# Mutations in a minibinder against N-formylglutamate amidohydrolase

The starting design was a 63-residue minibinder that laid two helices against a largely helical surface of its target, N-formylglutamate amidohydrolase from Sphingobacteriaceae. All structures and binding outcomes here were predicted computationally, not measured.

Target: MDIAYTLKKKDGPVWAFAVHDGHEVHEDLQQLLQLSSSERLREEDPYTGMLTAIDTSQFIVSTSRFQVDLNRPLENAIYLHPEQAWGLQVWKTHPESEQILKMQKAYHSILSEIGLLIEETIRQYEYFIIYDIHSYNSKRSGPDEITDTLTNPQINVGTIHNDPKWRPLINTFISYIETQKIDGQQIDIRENVKFSGGNLSKWINERYGAYGCVLSIEFRKDFMNEWTGELYPERLEELRQLLERSVALMVPDQIS

Starting design: MKEDYFTMREFNKIFDELFEKFVEKLRKLGFSDEDIRKLASLFFKFQDLFEKLIFEVYMELRR

Folding the sequences together gives this model.
């Protein structure tokens, strides 16, 4: 029950994570699933792995959140009951107890590995910055719903778990994005409106928050059709380049 | 040099072995599958605290 991921190490203190990009489910578990591929895709963050393809170190998870969700506490990371998965019946047959224990062990092993990577970054660069990249649905009532922009920013940055000392760096990131345009209009980026930061950010900050900062970046699914899964490649590339250009601001001459 | 490379990786190997023995013992004692899963979760919380401590000790010793 291993969790599949891709790790790319590059110079510098900045990482890009995509822990909900994955759609894969272990072959021994596939026969146990009630949810279809399209039902899983609806609540996964497809294409966020492509958004992490920037000049930073990268950690991209290929395993679906429906097998093990790395952004949930361990007790809620395996969706055994509908109340853990937005009311969805994920399993037609529950995994066996041994399979569940292997998934729990795999969950913890991945978090421990992330911890070691962050520790290496701290030792080498004295600090770290993590772009924790996610996406979210804003048209939950149907494909023709008009997005309520009051509650659904184009980019939501979750920051609640960060040590206050990182406030200037967070403000630098947000201010940069605010100066950029999509379709000739200023980008609507807001902090902690829809999301404040998930368990992965909490776990990292409890251990390492004195040494770095996690930006839980939630893109509204404007780069795709959130109901059909169709990618809008030009919009995705605009967002990728936006993130790419921000990296230099996270490594200023005065921080090192 | 040995101190620079002695990290949680060595302790993770020890915890992996301990976890297997912990689960094996719980089964022999007749704990239910549900209780074993809850106890596994607590085992990993203990391991988290230990990992956190080791990093803090490492940073203190580097002063």
């Amino acid at each position: 029950m291993d969790i599949a991921y891709t790790l790319k190490k590059k110079d510098g203190p900045v990482w890009a994570f995509a822990v909900h990009d994955g759609h894969e489910v272990h072959e021994d578990l596939q026969q146990l699933l009630q949810l279809s591929s399209s039902e899983r895709l609806r609540e996964e963050d497809p294409y966020t792995g492509m958004l992490t393809a920037i000049d930073t170190s990268q950690f991209i998870v290929s395993t679906s959140r429906f097998q093990v969700d790395l952004n949930r506490p361990l007790e809620n990371a395996i969706y055994l009951h509908p109340e853990q998965a937005w009311g969805l019946q994920v399993w037609k047959t529950h995994p066996e107890s041994e399979q569940i224990l292997k998934m729990q062990k795999a969950y913890h092993s991945i978090l421990s590995e992330i911890g070691l990577l962050i520790e290496e970054t701290i030792r080498q660069y004295e600090y770290f910055i993590i772009y924790d990249i996610h996406s979210y649905n804003s048209k939950r009532s149907g494909p023709d719903e008009i997005t309520d922009t009051l509650t659904n920013p184009q980019i939501n940055v979750g920051t609640i778990h960060n040590d206050p000392k990182w406030r200037p760096l967070i403000n630098t990131f947000i201010s940069y994005i605010e100066t950029q345009k999509i379709d000739g209009q200023q980008i609507d980026i807001r902090e902690n409106v829809k999301f404040s930061g998930g368990n992965l950010s909490k776990w990292i900050n409890e251990r390492y928050g004195a040494y770095g900062c996690v930006l839980s970046i939630e893109f509204r699914k404007d780069f795709m059709n959130e109901w059909t899964g169709e990618l809008y490649p030009e919009r995705l590339e605009e967002l990728r380049q936006l993130l790419e250009r921000s990296v230099a601001l996270m490594v200023p001459d005065q921080i090192s | 040099m040995k101190e620079d490379y002695f990290t949680m990786r060595e302790f993770n190997k020890i915890f992996d072995e301990l976890f297997e023995k912990f689960v094996e013992k719980l089964r022999k004692l007749g704990f239910s599958d549900e209780d074993i899963r809850k106890l596994a979760s607590l085992f990993f919380k203990f391991q988290d605290l230990f990992e956190k401590l080791i990093f803090e000790v490492y940073m203190e010793l580097r002063r």

The binder's first helix formed salt bridges with target Glu98, Lys105 and Glu113. Its second helix supplied most of the packing, running from target Ser97 past His108 to Tyr211. Each variant was made from, and compared with, the best design so far, called the reference.

1. Binder Ile36, which rested on target Leu101, was mutated to Tyr, and Phe44, nestled among target Leu74, Gln104, Lys105 and His108, to Gln. The variant was predicted to bind far worse. It could not be placed reliably on the target, so lost aromatic packing is only a possible explanation.

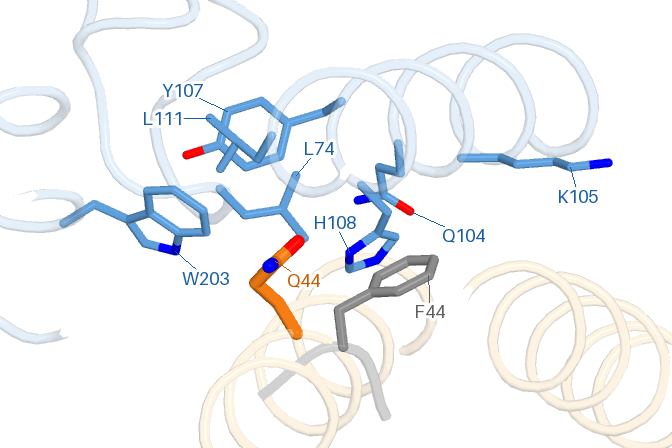
Phe44 to Gln near target Leu74, Gln104, Lys105 and His108, with the old side chain gray, the new one orange and target residues blue. Only one of the repeated predictions is pictured each time, with dashes for its possible hydrogen bonds; the text goes by what most predictions agree on, which may be fewer bonds.

2. This variant combined Arg37 to Leu, Ala40 to Trp and Phe44 to Tyr. Arg37 had lain against target Ile100, Ala40 had grazed Leu101 and Gln104, and Phe44 had filled the site beside His108. Predicted affinity sank far below the reference. Trp40 pressed on target Leu101 and Gln104, while Tyr44 lost Gln104 and Lys105, suggesting that the added bulk disturbed the helix's fit.

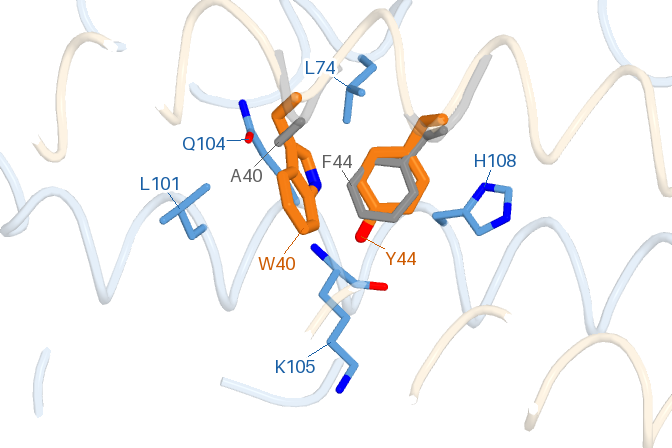
Phe44 to Tyr and Ala40 to Trp, with target Leu74, Leu101, Gln104 and His108.

3. Asn12, which brushed target Ser112 and Leu116, became Gly; Asp16, paired with target Lys105, became Tyr; and Arg37, on target Ile100, became Leu. Carrying these mutations, the binder was essentially unchanged in predicted binding. Tyr16 hydrogen-bonded to target His108 and the Ser109 backbone, and Leu37 reached target Leu101. Binder Glu20 took over the Lys105 salt bridge, perhaps compensating for Asp16.

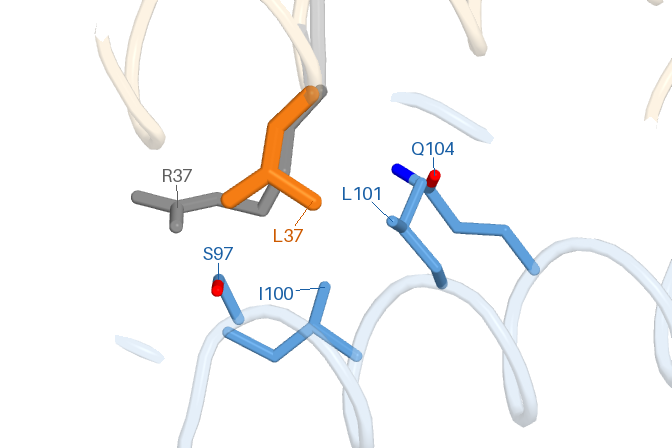
Arg37 to Leu, with target Ile100 and Leu101.

4. Val23 to Phe and Ala40 to Ser replaced residues that lightly touched target Leu101 and, for Ala40, Gln104. The pair was predicted to be strongly detrimental. Phe23 found no lasting contact, Ser40 hydrogen-bonded to target Gln104, and binder Asp16 and Arg27 lost their salt bridges. The larger ring may have displaced the first helix.

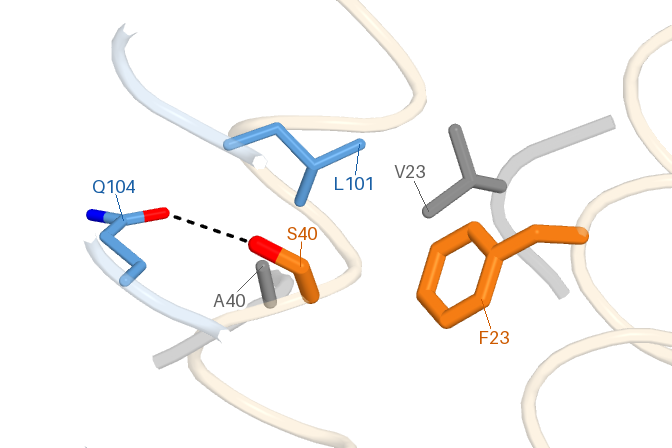
Ala40 to Ser and Val23 to Phe, with target Leu101 and Gln104.

5. Asp48, which bonded to target His108 and Arg207, became Arg, and Phe55, seated against target Glu119, Ile122, Tyr208 and Tyr211, became Val. Together these mutations severely impaired modelled binding. No dependable arrangement of the complex emerged. Charge repulsion from target Arg207 and the loss of a large ring are both plausible causes.

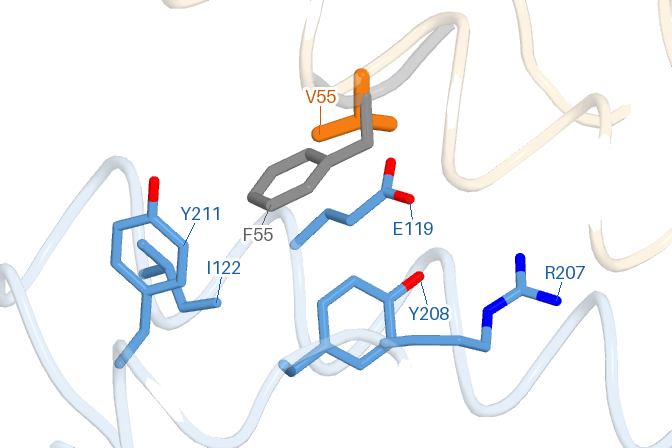
Phe55 to Val, overlaid on the reference pose, with target Glu119, Ile122, Tyr208 and Tyr211.

6. Arg9, salt-bridged to target Glu113, and Phe44, in the site beside target His108, both became Tyr. This variant was predicted to bind worse. Tyr44 kept the same neighbors, but Tyr9 made no stable contact and binder Phe19 left target Lys105. Either weaker anchoring of the first helix or the new hydroxyl at position 44 could account for the decline.

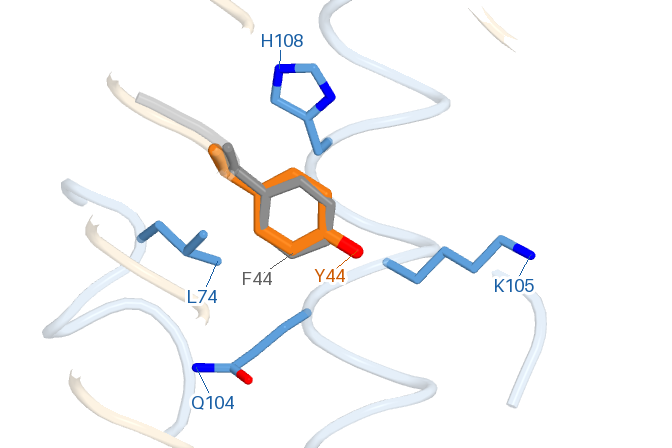
Phe44 to Tyr, with target Leu74, Gln104, Lys105 and His108.

7. Arg37, on target Ile100, was mutated to Ile, and Lys52, which skimmed target Glu206 and Arg207, to Ser. Computed affinity rose, and this variant became the reference. Ile37 covered target Ser97, Ile100 and Leu101, and its backbone hydrogen-bonded to Gln104, while Ser52 stayed marginal. A branched nonpolar side chain probably suited this aliphatic patch better than arginine, although neither mutation was tested alone.

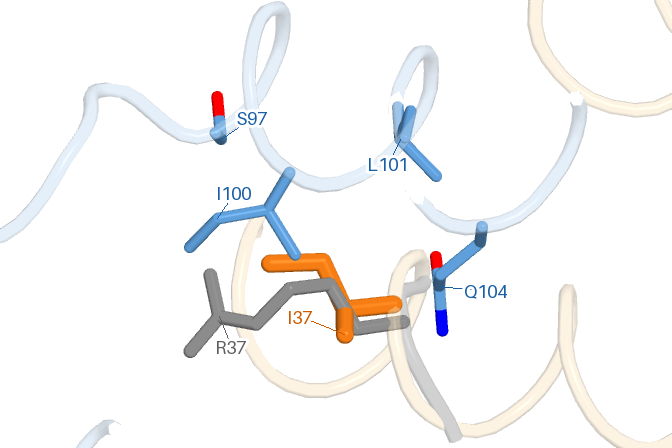
Arg37 to Ile, with target Ser97, Ile100, Leu101 and Gln104.

8. Arg27, paired with target Glu98, became Glu, and Glu51, bonded to target Ser112 and Arg207, became Ile. With both mutations, predicted binding was about unchanged. Those polar bonds disappeared, but binder Val23 settled on target Leu101 and Phe55 on target Ile122, possibly offsetting the loss.

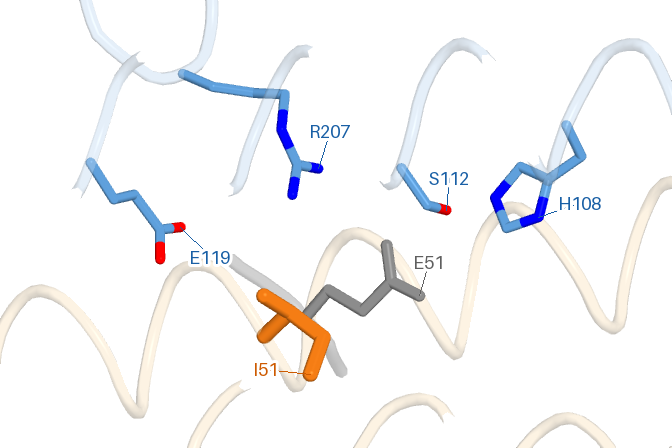
Glu51 to Ile, with target Ser112, Glu119 and Arg207.

9. Ile37 to Thr, Ala40 to His and Phe44 to Leu altered the face lying along target Ser97 to His108, where Ala40 had made only glancing contact. The combination was predicted to be detrimental. Thr37 kept the isoleucine's contacts, and His40 met target Leu101, Gln104 and Lys105, but Leu44 lost Lys105. Crowding at position 40 or greater polarity at 37 may have outweighed the added contact.

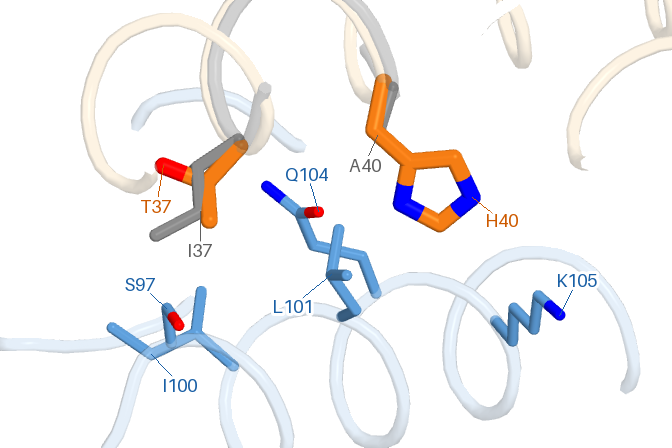
Ile37 to Thr and Ala40 to His, with target Ile100, Leu101, Gln104 and Lys105.

10. Gln47, against target His108, became Thr; Asp48, engaging target Trp203 and Arg207, became Glu; and Phe55, on target Glu119, Tyr208 and Tyr211, became Asn. These mutations greatly impaired predicted binding. Thr47 scarcely reached His108, Glu48 kept only the hydrogen bond to Trp203, and Asn55 had no consistent partner. This end of the helix probably lost much of its anchorage.

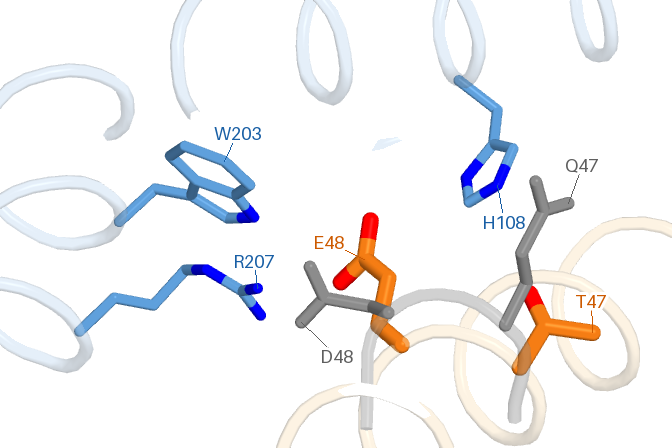
Asp48 to Glu and Gln47 to Thr, with target His108, Trp203 and Arg207.

11. Lys2, a loop residue without stable target contact, was mutated to Tyr, and Phe19, lying on target Lys105, to Leu. The variant was predicted to bind less well. Neither new residue held the target, and binder Ile36 and Ile37 slipped off target Leu101. Leucine may have been too small to cover the lysine's hydrocarbon stem.

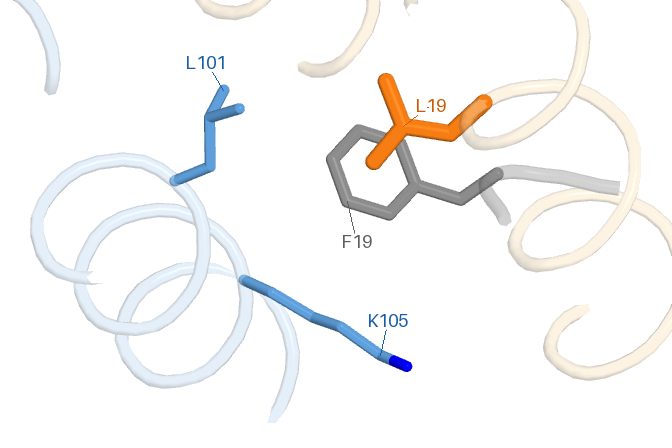
Phe19 to Leu, with target Leu101 and Lys105.

12. Asn12, at the edge of target Ser112 and Leu116, became Lys, and Gln47, on target His108, became Trp. Expected affinity fell below the reference. Lys12 gained a salt bridge to target Glu113 and Trp47 stayed on His108, but binder Asp48 lost its salt bridge to target Arg207. The bulky indole may have disturbed its neighbor.

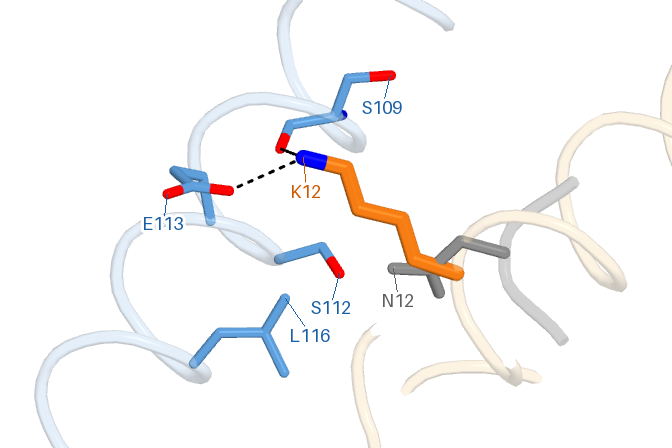
Asn12 to Lys, with target Ser109, Ser112, Glu113 and Leu116.

13. Phe19, on target Lys105, became Tyr; Ile36, on target Leu101, became Thr; and Ser52, just reaching target Arg207, reverted to Lys. Carrying these mutations, the binder improved in predicted binding and became the reference. Tyr19 stayed on Lys105, Thr36 largely withdrew from Leu101, and Lys52 lay against Arg207. That added packing may have helped, but the contacts did not single out a cause.

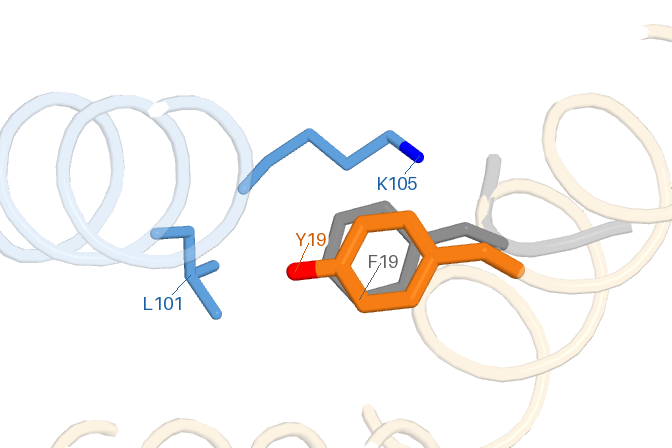
Phe19 to Tyr, with target Leu101 and Lys105.

14. Asp16 to Gln, Phe44 to Leu and Phe55 to Arg replaced the salt-bridge partner of target Lys105 and the rings beside target His108 and Tyr211. The set was predicted to be highly detrimental. The binder shifted, and its Glu51 lost target Ser112 and Arg207. Arg55 paired with target Glu119 but left Tyr211, suggesting that a salt bridge was a poor substitute for aromatic packing.

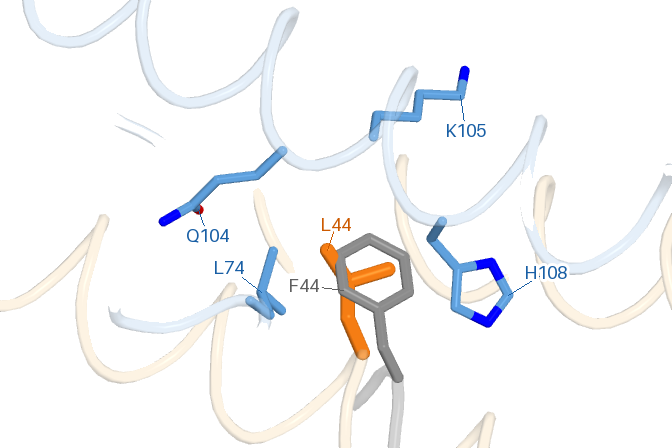
Phe44 to Leu, with target Leu74, Gln104, Lys105 and His108.

15. Asp4, salt-bridged to target Arg123, became Tyr; Phe44, beside target His108, became Leu; and Tyr58, resting on Arg123, became Asp. These mutations had no clear effect on computed binding. Asp58 took over the Arg123 salt bridge, while Leu44 retained the ring's neighbors. Leucine could apparently serve here in some combinations.

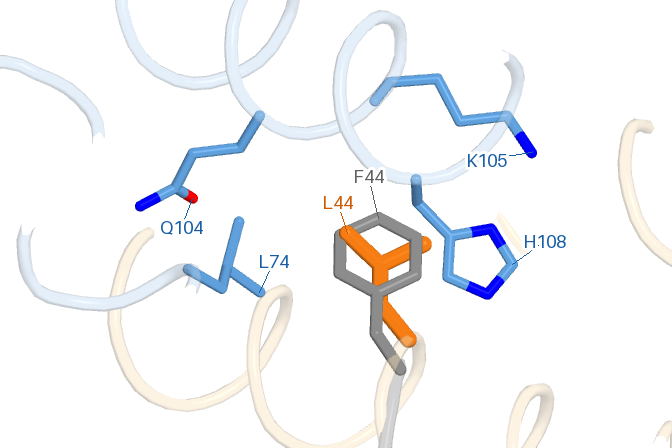
Phe44 to Leu amid target Leu74, Gln104, Lys105 and His108.

16. Thr7, which grazed target Leu116, became Ala, and Arg27, bonded to target Ser97 and Glu98, became Lys. The variant was predicted to bind about as well as the reference. Lys27 preserved the Glu98 salt bridge, and the faint contact lost at position 7 probably mattered little.

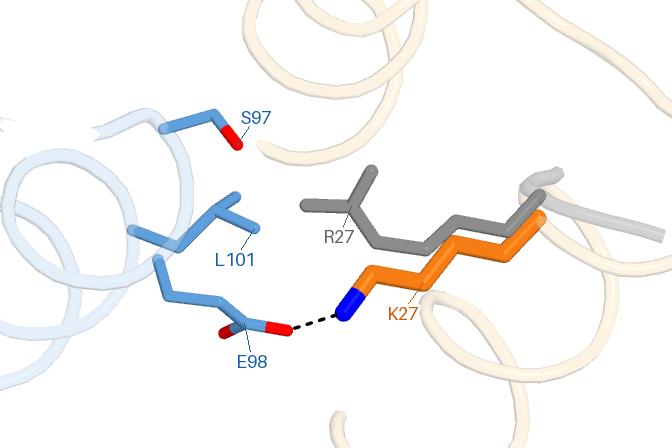
Arg27 to Lys, with target Ser97 and Glu98.

Variant 13 was the best overall, with a confidently modelled interface and better predicted binding than the starting design. It carried Phe19 to Tyr, Ile36 to Thr and Arg37 to Ile, with Lys52 restored.

Final design: MKEDYFTMREFNKIFDELYEKFVEKLRKLGFSDEDTIKLASLFFKFQDLFEKLIFEVYMELRR

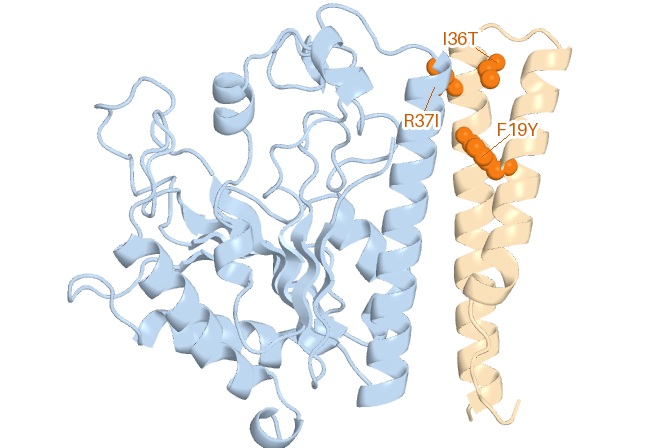
The final complex, with the target pale blue, the binder pale orange and side chains that differ from the start as orange spheres.

Because mutations came in groups, preferences at single positions remain inferences. The predictions favored Phe at binder position 55 against target Tyr208 and Tyr211, Phe or sometimes Leu at 44 beside target His108, Ile at 37 on target Ile100 and Leu101, and an aromatic ring at 19 over target Lys105. They also favored keeping Asp48 near target Arg207 and Arg9 near target Glu113, whereas the salt bridges from positions 27 and 51 appeared dispensable. They argued against small or polar replacements at 55, Gln or Tyr at 44, anything larger than Ala at 40, and bulky rings at 23 or 47, even when such variants gained new contacts.